Antibody variants against a Myroides marinus tetratricopeptide repeat-containing protein

The target was a tetratricopeptide repeat-containing protein from Myroides marinus.

Target sequence: MSIECIRHIENSCEIKQRLALEQESQNNYTVAINYYLEALGRIELLCSSYNAYIELGPSLYIQYIETSLKLAKLYKKEDHYDKYHAVIHKIKSFIINLKSTLNNNKTILNQLNSITEKIN

Starting antibody Fv, numbered sequentially along each chain: VH: QVQLVQSGAEVKKPGSSVKVSCKTSGGSFRYFATNWVRQAPGQGPEWMGRVIPLFDTTNYAQKFQGRITITADKSTSTAYMELSSLTSEDTAIYYCARHYLPGNPSDFDYWGQGTLVTVSS VL: QSVLTQPPSASGTPGQRVTISCSGSSSNIGDNDANWYQHLPGTAPKLLMSSNGDRPSGVPARFSGSKSGTSASLAISGLRSEDEADYYCASIDRSIDGWVFGGGTKLTVL

Predicted starting complex, target first:
């Protein structure tokens, strides 16, 4: 993945997150969910590239977690409790793994701790 | 302790396919990339590709594009590599190896024991 | 032919110091650290030197790694007969968004 491709995917992800927030503010939760899913797909592509990790760093995993939690909130509002619980379970497990693996990165640890408090 | 256990040796005919398994025990599977690396007789190791179970994403070396498929089964902590259209040049020991995708540095901290695939008529 | 270049063989006598070179390019070792693997025939390859220069648990202190420009080097001091093995360098390569390996160096202890 080239630097130009990384930038394009980042820009696309930002657009989808903005559209999701706009729809969410208008209570169009089904449409907002779809935009968050599109944003997550882009974040997953970036998280799957050595070049993207080198360029952007572990903050990509914070974006993955935060966007996933925004999606979970809408699943709960739409009574999709099976999908809500699946996302929450996955994210809690991933945070535990990240804390143990990135234990020398204080900035990421502080962000993960803040997120954990909001989930509990 | 973490251990990667591969399926047993296989003898294949030219033109057929082989599917090698790699089961992770004693540690996390979902958060690690499982990579496939082969070593033909008298050759250095050759990276073939990887799967990332957390995201269900793959990346293949260009040489194998079109005839390799790497998959992951999160419920059994097992990765699979399937190579089609086999020739005698595919005779090699096939290894799985893992690395944690985030973090610095990225190293193959654990390897499977290897699977000998022999392609002969 | 391997993307990273290693000498095909190296040798030394017990107690001596041996260095194994690994030559790459700006897209691999030049941008990323190299890591090193020891391979004893009939066994799984074993991480010998991490990309950050650390030795994994169980690797003797007589193994060390270094990097300069687009090249990396593995040094073995106090050579022992048990060090006789194949040694491989590896690196992430930005041009393919993947991994590249050296051809390996067969170390003989005389």
């Amino acid at each position: 993945m080239s630097i130009e491709c990384i930038r394009h995917i980042e820009n696309s992800c930002e657009i989808k997150q903005r559209l999701a927030l706009e729809q969410e503010s208008q209570n169009n939760y089904t449409v907002a969910i779809n935009y968050y899913l599109e944003a997550l797909g882009r974040i997953e592509l970036l998280c799957s590239s050595y070049n993207a990790y080198i360029e952007l760093g572990p903050s990509l995993y914070i974006q993955y977690i935060e966007t996933s939690l925004k999606l979970a909130k809408l699943y709960k509002k739409e009574d999709h409790y099976d999908k809500y619980h699946a996302v929450i379970h996955k994210i809690k497990s991933f945070i535990i793994n990240l804390k143990s693996t990135l234990n020398n990165n204080k900035t990421i640890l502080n962000q993960l701790n803040s997120i954990t408090e909001k989930i509990n | 302790q973490v251990q990667l256990v591969q399926s047993g040796a296989e003898v294949k005919k030219p033109g057929s396919s082989v599917k090698v398994s790699c089961k992770t025990s004693g540690g996390s599977f979902r958060y690690f990339a499982t990579n496939w690396v082969r070593q033909a007789p008298g050759q250095g190791p050759e990276w073939m590709g990887r799967v990332i179970p957390l995201f269900d994403t793959t990346n293949y070396a260009q040489k194998f594009q079109g005839r390799i498929t790497i998959t992951a089964d999160k419920s059994t902590s097992t990765a699979y590599m399937e190579l089609s259209s086999l020739t005698s040049e595919d005779t090699a020991i096939y290894y799985c190896a893992r690395h944690y995708l985030p973090g610095n540095p990225s190293d193959f901290d654990y390897w499977g024991q290897g699977t000998l695939v022999t392609v002969s008529s | 032919q391997s993307v990273l270049t290693q000498p095909p063989s190296a040798s030394g006598t017990p107690g001596q110091r041996v260095t194994i070179s690994c030559s790459g390019s700006s897209s691999n070792i030049g941008d990323n650290d190299a890591n090193w693997y020891q391979h004893l025939p009939g066994t799984a390859p074993k991480l010998l030197m991490s990309s950050n220069g650390d030795r994994p648990s169980g690797v003797p202190a007589r193994f060390s790694g270094s990097k300069s420009g687009t090249s990396a080097s593995l040094a073995i001091s106090g050579l022992r007969s048990e060090d006789e093995a194949d040694y491989y360098c590896a690196s992430i390569d930005r041009s393919i968004d993947g991994w590249v390996f050296g051809g390996g160096t067969k170390l003989t202890v005389l």

All structures and binding effects described here were predicted by computation rather than measured in a laboratory.

The first variant, heavy-chain Leu54Val, improved predicted binding over the starting design. Leucine in this CDR-H2 position had packed against target Lys90 and Phe94, whereas valine only grazed Tyr64 and Phe94. Heavy-chain Phe55 and Leu101 now reached target Phe94, so the shorter, beta-branched side chain may have let its neighbours settle in. This became the best design so far.

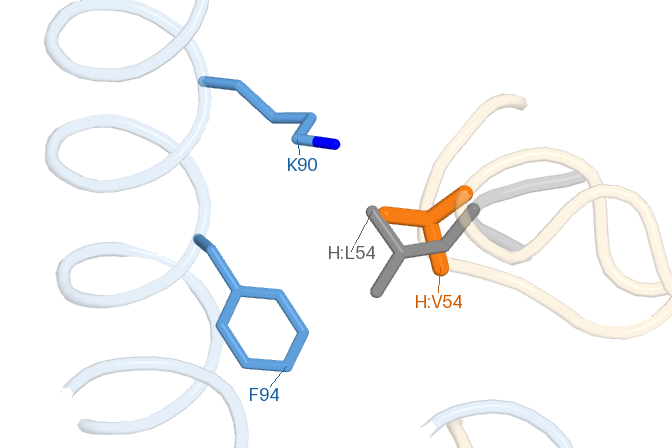
Heavy-chain Leu54Val near target Lys90 and Phe94, with the old side chain gray, the new one orange and target residues blue. These views use one predicted model apiece and draw its polar contacts as dashes; the text follows the consensus of the predictions, so the two can differ.

Heavy-chain Pro102Gly, in CDR-H3, weakened predicted affinity. Proline had rested on target Ser48, Ser49 and Tyr50, while glycine merely brushed Tyr53, Tyr61, Leu98 and Thr101. Two hydrogen bonds appeared elsewhere, but losing the nonpolar ring and loosening the loop probably cost more. Proline stayed.

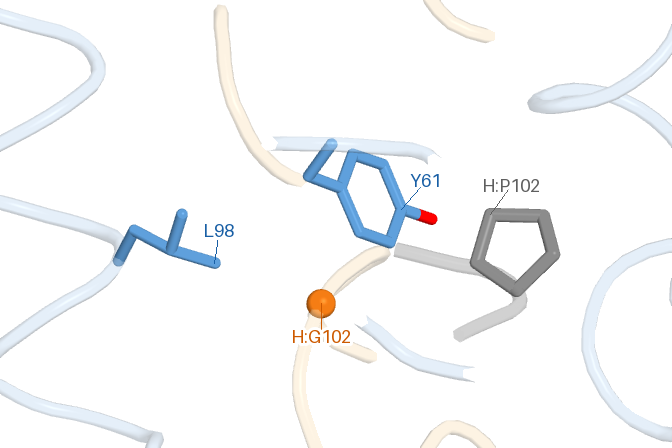
Heavy-chain Pro102Gly near target Tyr61 and Leu98, with the old binder laid onto the new pose.

Heavy-chain Phe55Tyr made the antibody a much weaker predicted binder. Tyrosine kept the contacts with target Glu44, Cys47 and Tyr64 but lost Phe94. The pose shifted, and heavy-chain Leu101 left target Tyr61 and Phe94. This largely aromatic patch apparently had little room for a hydroxyl, and the replacement was dropped.

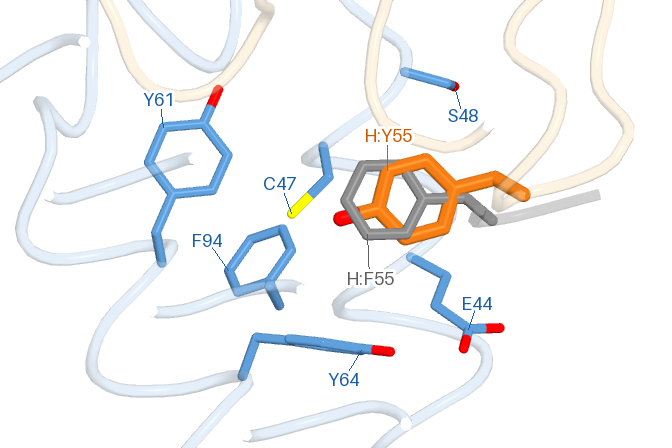
Heavy-chain Phe55Tyr among target Glu44, Cys47, Tyr61, Tyr64 and Phe94.

Predicted affinity fell after light-chain Ile92Val, in CDR-L3. Both side chains packed against target Tyr50, but heavy-chain Arg50 and His99 lost their hold on that ring. New light-chain contacts, including a salt bridge from Arg94 to target Glu55, did not compensate. Isoleucine, whose extra carbon may have helped seat the tyrosine, was retained.

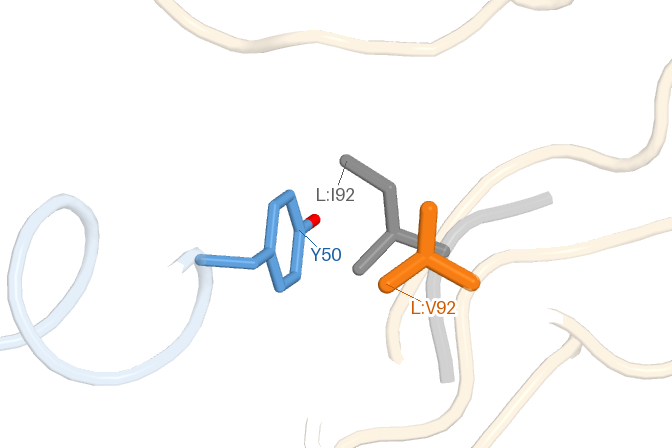
Light-chain Ile92Val beside target Tyr50.

The next variant combined heavy-chain Asn35Pro, Val54Ile, Pro102Ile and Gly103Leu, and was predicted to bind more tightly than the best design so far. Heavy-chain Ile102 traded proline's contacts for target Tyr61, Leu98 and Leu102. Where glycine had hardly touched, heavy-chain Leu103 packed against target Tyr50 and Tyr53, and its backbone hydrogen-bonded to Tyr53. Heavy-chain Ile54 reached target Lys90 and Phe94, while heavy-chain Pro35 made no steady contact. Covering more nonpolar surface plausibly helped, though no single replacement could be credited. All four were carried forward.

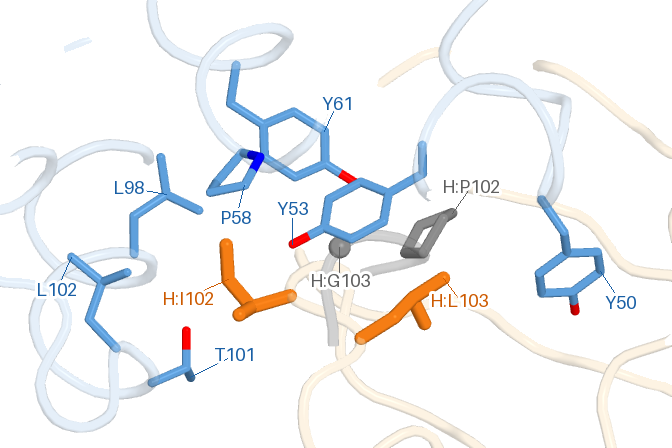
Heavy-chain Pro102Ile and Gly103Leu near target Tyr50, Tyr53, Tyr61, Leu98 and Leu102, with the old binder laid onto the new pose.

With light-chain Asp54Asn, predicted binding was comparable to that of the best design so far. Neither side chain at this CDR-L2 position made steady contact with the target, which probably explained why removing the charge mattered little. Aspartate stayed.

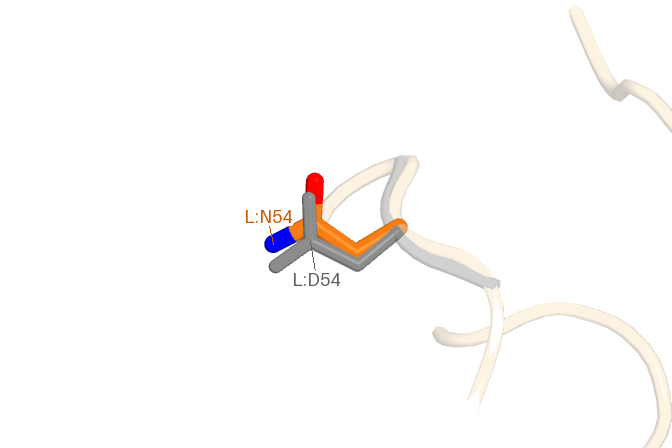
Light-chain Asp54Asn, with no target residue close enough to be drawn.

Heavy-chain Ile54Val left predicted affinity about as it was. Isoleucine had packed against target Lys90 and Phe94, and valine only skimmed Lys90. That extra packing therefore seemed to contribute little to the earlier four-replacement gain. Isoleucine was kept.

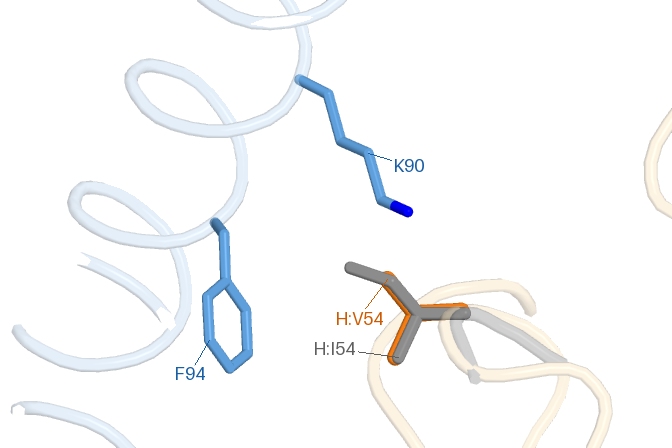
Heavy-chain Ile54Val near target Lys90 and Phe94.

Heavy-chain Tyr31Trp, Arg50Asn, Ile102Met and Leu103Trp together rendered the antibody a weaker predicted binder. The new residues at heavy-chain 31, 102 and 103 each touched more of the target. Heavy-chain Asn50, however, lost arginine's hydrogen bonds to the backbone of target Cys47 and Ser48, and its packing on Tyr50. That loss may have outweighed the added bulk, although the effects could not be separated. None was kept.

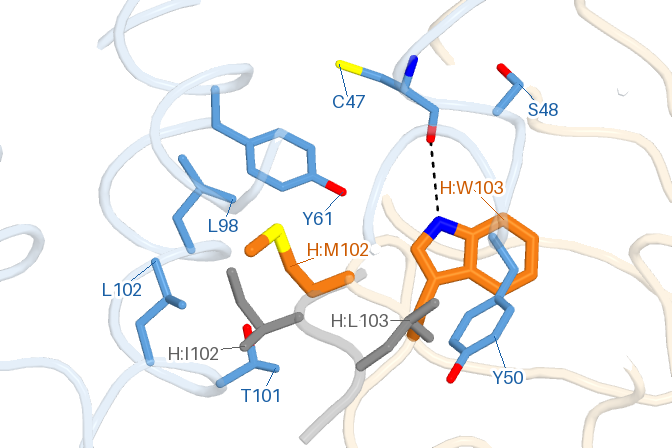
Heavy-chain Ile102Met and Leu103Trp near target Cys47, Ser48, Tyr50, Tyr61 and Leu98.

After heavy-chain Arg50Lys, Thr57Leu and Leu103Lys with light-chain Asn32Glu, predicted affinity dropped sharply. Heavy-chain Lys50 bonded only to the backbone of target Ser48, and heavy-chain Lys103 lost both the packing on target Tyr50 and the bond to Tyr53. The other two positions kept their contacts. A looser grip around target Tyr50 was a plausible cause, and the set was discarded.

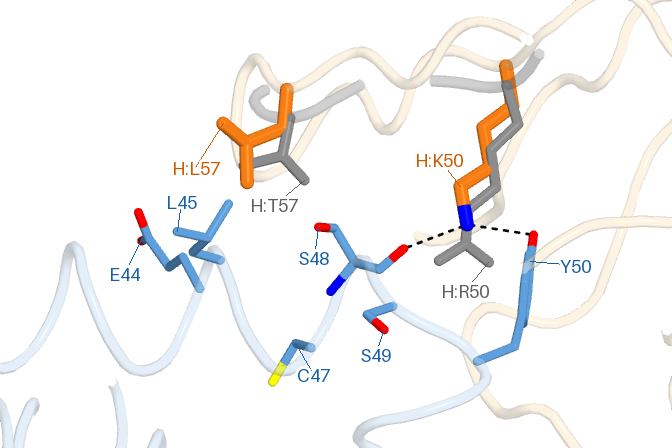
Heavy-chain Arg50Lys and Thr57Leu near target Glu44, Cys47, Ser48 and Tyr50.

Heavy-chain Arg50Tyr, evaluated alone, gave a far looser predicted binder than the best design so far. Tyrosine still bonded to the backbone of target Ser48 but lost Cys47 and Tyr50. Arginine's flat guanidinium group can donate several hydrogen bonds while lying against a ring, a combination that asparagine, lysine and tyrosine all apparently failed to supply. Arginine stayed.

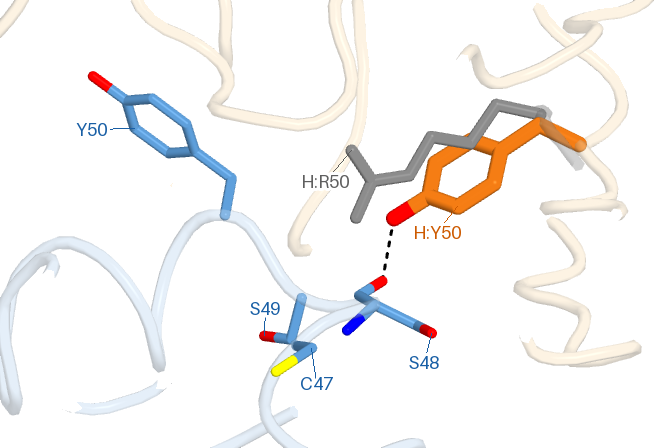
Heavy-chain Arg50Tyr near target Cys47, Ser48, Ser49 and Tyr50.

Heavy-chain Ser28Asn, in CDR-H1, had little effect on predicted binding. Serine had only grazed target Asn97, and asparagine formed a hydrogen bond with it. A bond at the edge of an interface may simply replace one to water. The replacement was not carried forward.

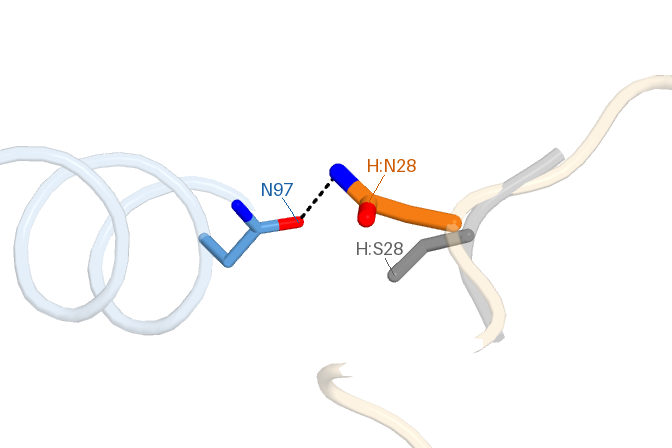
Heavy-chain Ser28Asn beside target Asn97.

Heavy-chain Ile54Leu, Thr57Ile, Leu101Tyr and Asn104Asp greatly weakened predicted affinity. Heavy-chain Tyr101 kept the backbone bond to target Tyr61 but lost leucine's packing on Tyr61 and Phe94. In the same chain, Leu54 lost target Lys90, Ile57 gained target Ser48, and Asp104 remained marginal. Heavy-chain Leu103 also left target Tyr50 and Tyr53. Disrupted CDR-H3 packing seemed likely, with no one replacement clearly responsible, and all were dropped.

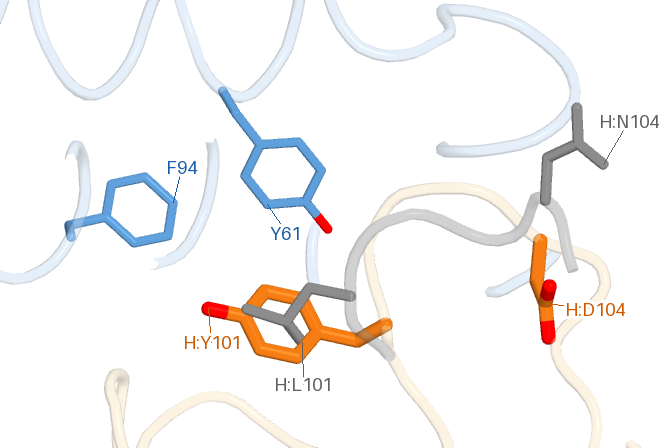
Heavy-chain Leu101Tyr and Asn104Asp, with target Tyr61 and Phe94.

Heavy-chain Asn59Tyr and Leu103Trp with light-chain Ile92Arg and Asp97Glu made the antibody a much poorer predicted binder. The pose shifted. Heavy-chain Tyr59 lost the bond to the backbone of target Ser48, and heavy-chain Trp103 lost the bond to target Tyr53. Light-chain Arg92 lost target Ile54, while light-chain Glu97 kept several bonds but not the one to the backbone of target Tyr50. Together, the larger side chains may have crowded this region. None was retained.

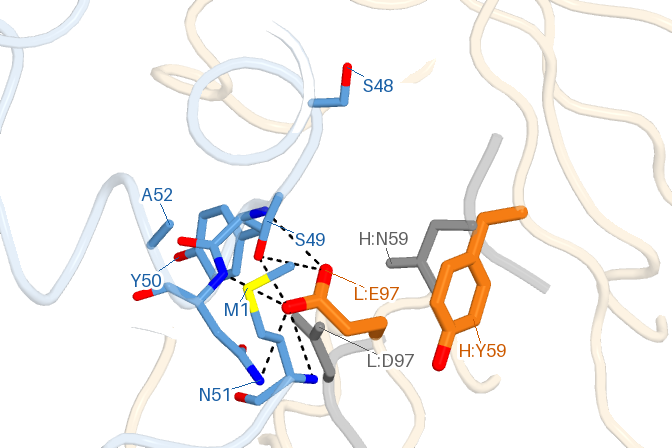
Light-chain Asp97Glu and heavy-chain Asn59Tyr near target Met1, Ser48, Ser49, Tyr50 and Asn51.

Predicted affinity was greatly reduced after heavy-chain Asn59Asp. The hydrogen bond to the backbone of target Ser48 disappeared, as did heavy-chain Arg50's bond to target Cys47. Asparagine can donate a hydrogen bond to a backbone carbonyl, whereas charged aspartate cannot, which probably accounted for the loss. Asparagine stayed.

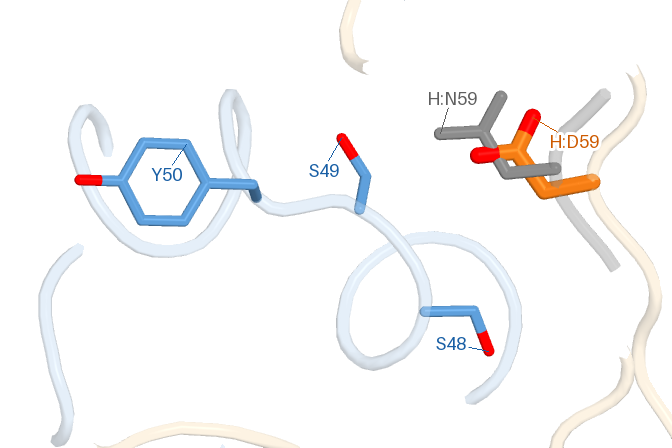
Heavy-chain Asn59Asp near target Ser48, Ser49 and Tyr50.

Heavy-chain Ser28Asn, Phe32Tyr and Phe55Ile with light-chain Asp97Thr yielded a far weaker predicted binder. The complex could not be modelled reliably, so the new contacts were unknown. Heavy-chain Phe55 had filled the aromatic patch, and light-chain Asp97 had bonded to target Met1, Ser49, Tyr50 and Asn51. These were likelier culprits than heavy-chain 28 and 32, which had only brushed target Asn97. The set was discarded.

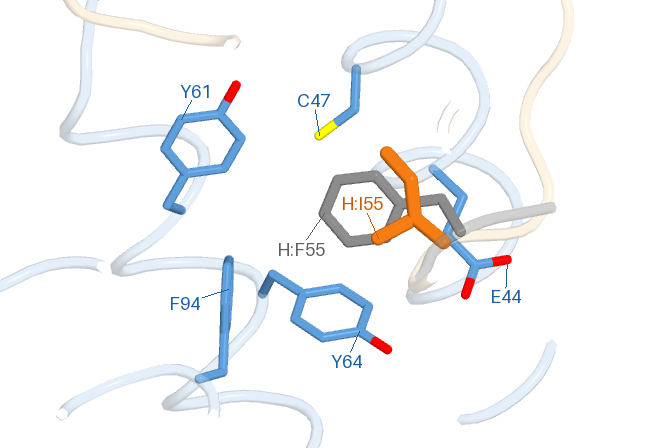
Heavy-chain Phe55Ile near target Glu44, Cys47, Tyr61, Tyr64 and Phe94, with the variant laid onto the earlier design's pose.

The best design overall differed from the start by heavy-chain Asn35Pro, Leu54Ile, Pro102Ile and Gly103Leu. It was predicted to bind far better, with a confidently modelled interface.

Final sequence: VH: QVQLVQSGAEVKKPGSSVKVSCKTSGGSFRYFATPWVRQAPGQGPEWMGRVIPIFDTTNYAQKFQGRITITADKSTSTAYMELSSLTSEDTAIYYCARHYLILNPSDFDYWGQGTLVTVSS VL: QSVLTQPPSASGTPGQRVTISCSGSSSNIGDNDANWYQHLPGTAPKLLMSSNGDRPSGVPARFSGSKSGTSASLAISGLRSEDEADYYCASIDRSIDGWVFGGGTKLTVL

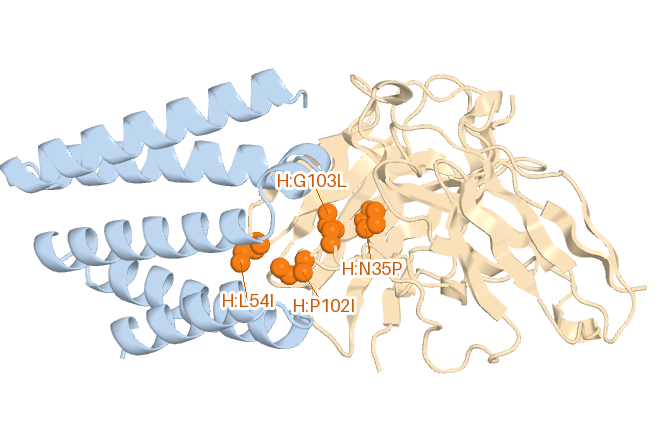
The final complex, with the target pale blue, the binder pale orange and side chains that differ from the start as orange spheres.

The predictions favored a binder that enclosed target Tyr50, here with heavy-chain Trp47, Arg50, His99 and Leu103 and light-chain Ile92 and Trp99. Beside it, the backbone of target Cys47 and Ser48 called for hydrogen-bond donors, namely heavy-chain Arg50 and Asn59. Light-chain Asp97 supplied further polar contacts, although it was never changed alone.

Across target Tyr53, Tyr61, Tyr64, Phe94 and Leu98, the predictions favored nonpolar side chains: phenylalanine at heavy-chain 55, a beta-branched residue at 54, and leucine, isoleucine and leucine at 101 to 103. They argued against replacing heavy-chain Arg50, shortening light-chain Ile92, or placing a hydroxyl at heavy-chain 55, an acid at 59 or glycine at 102. Peripheral polar replacements brought no predicted gain.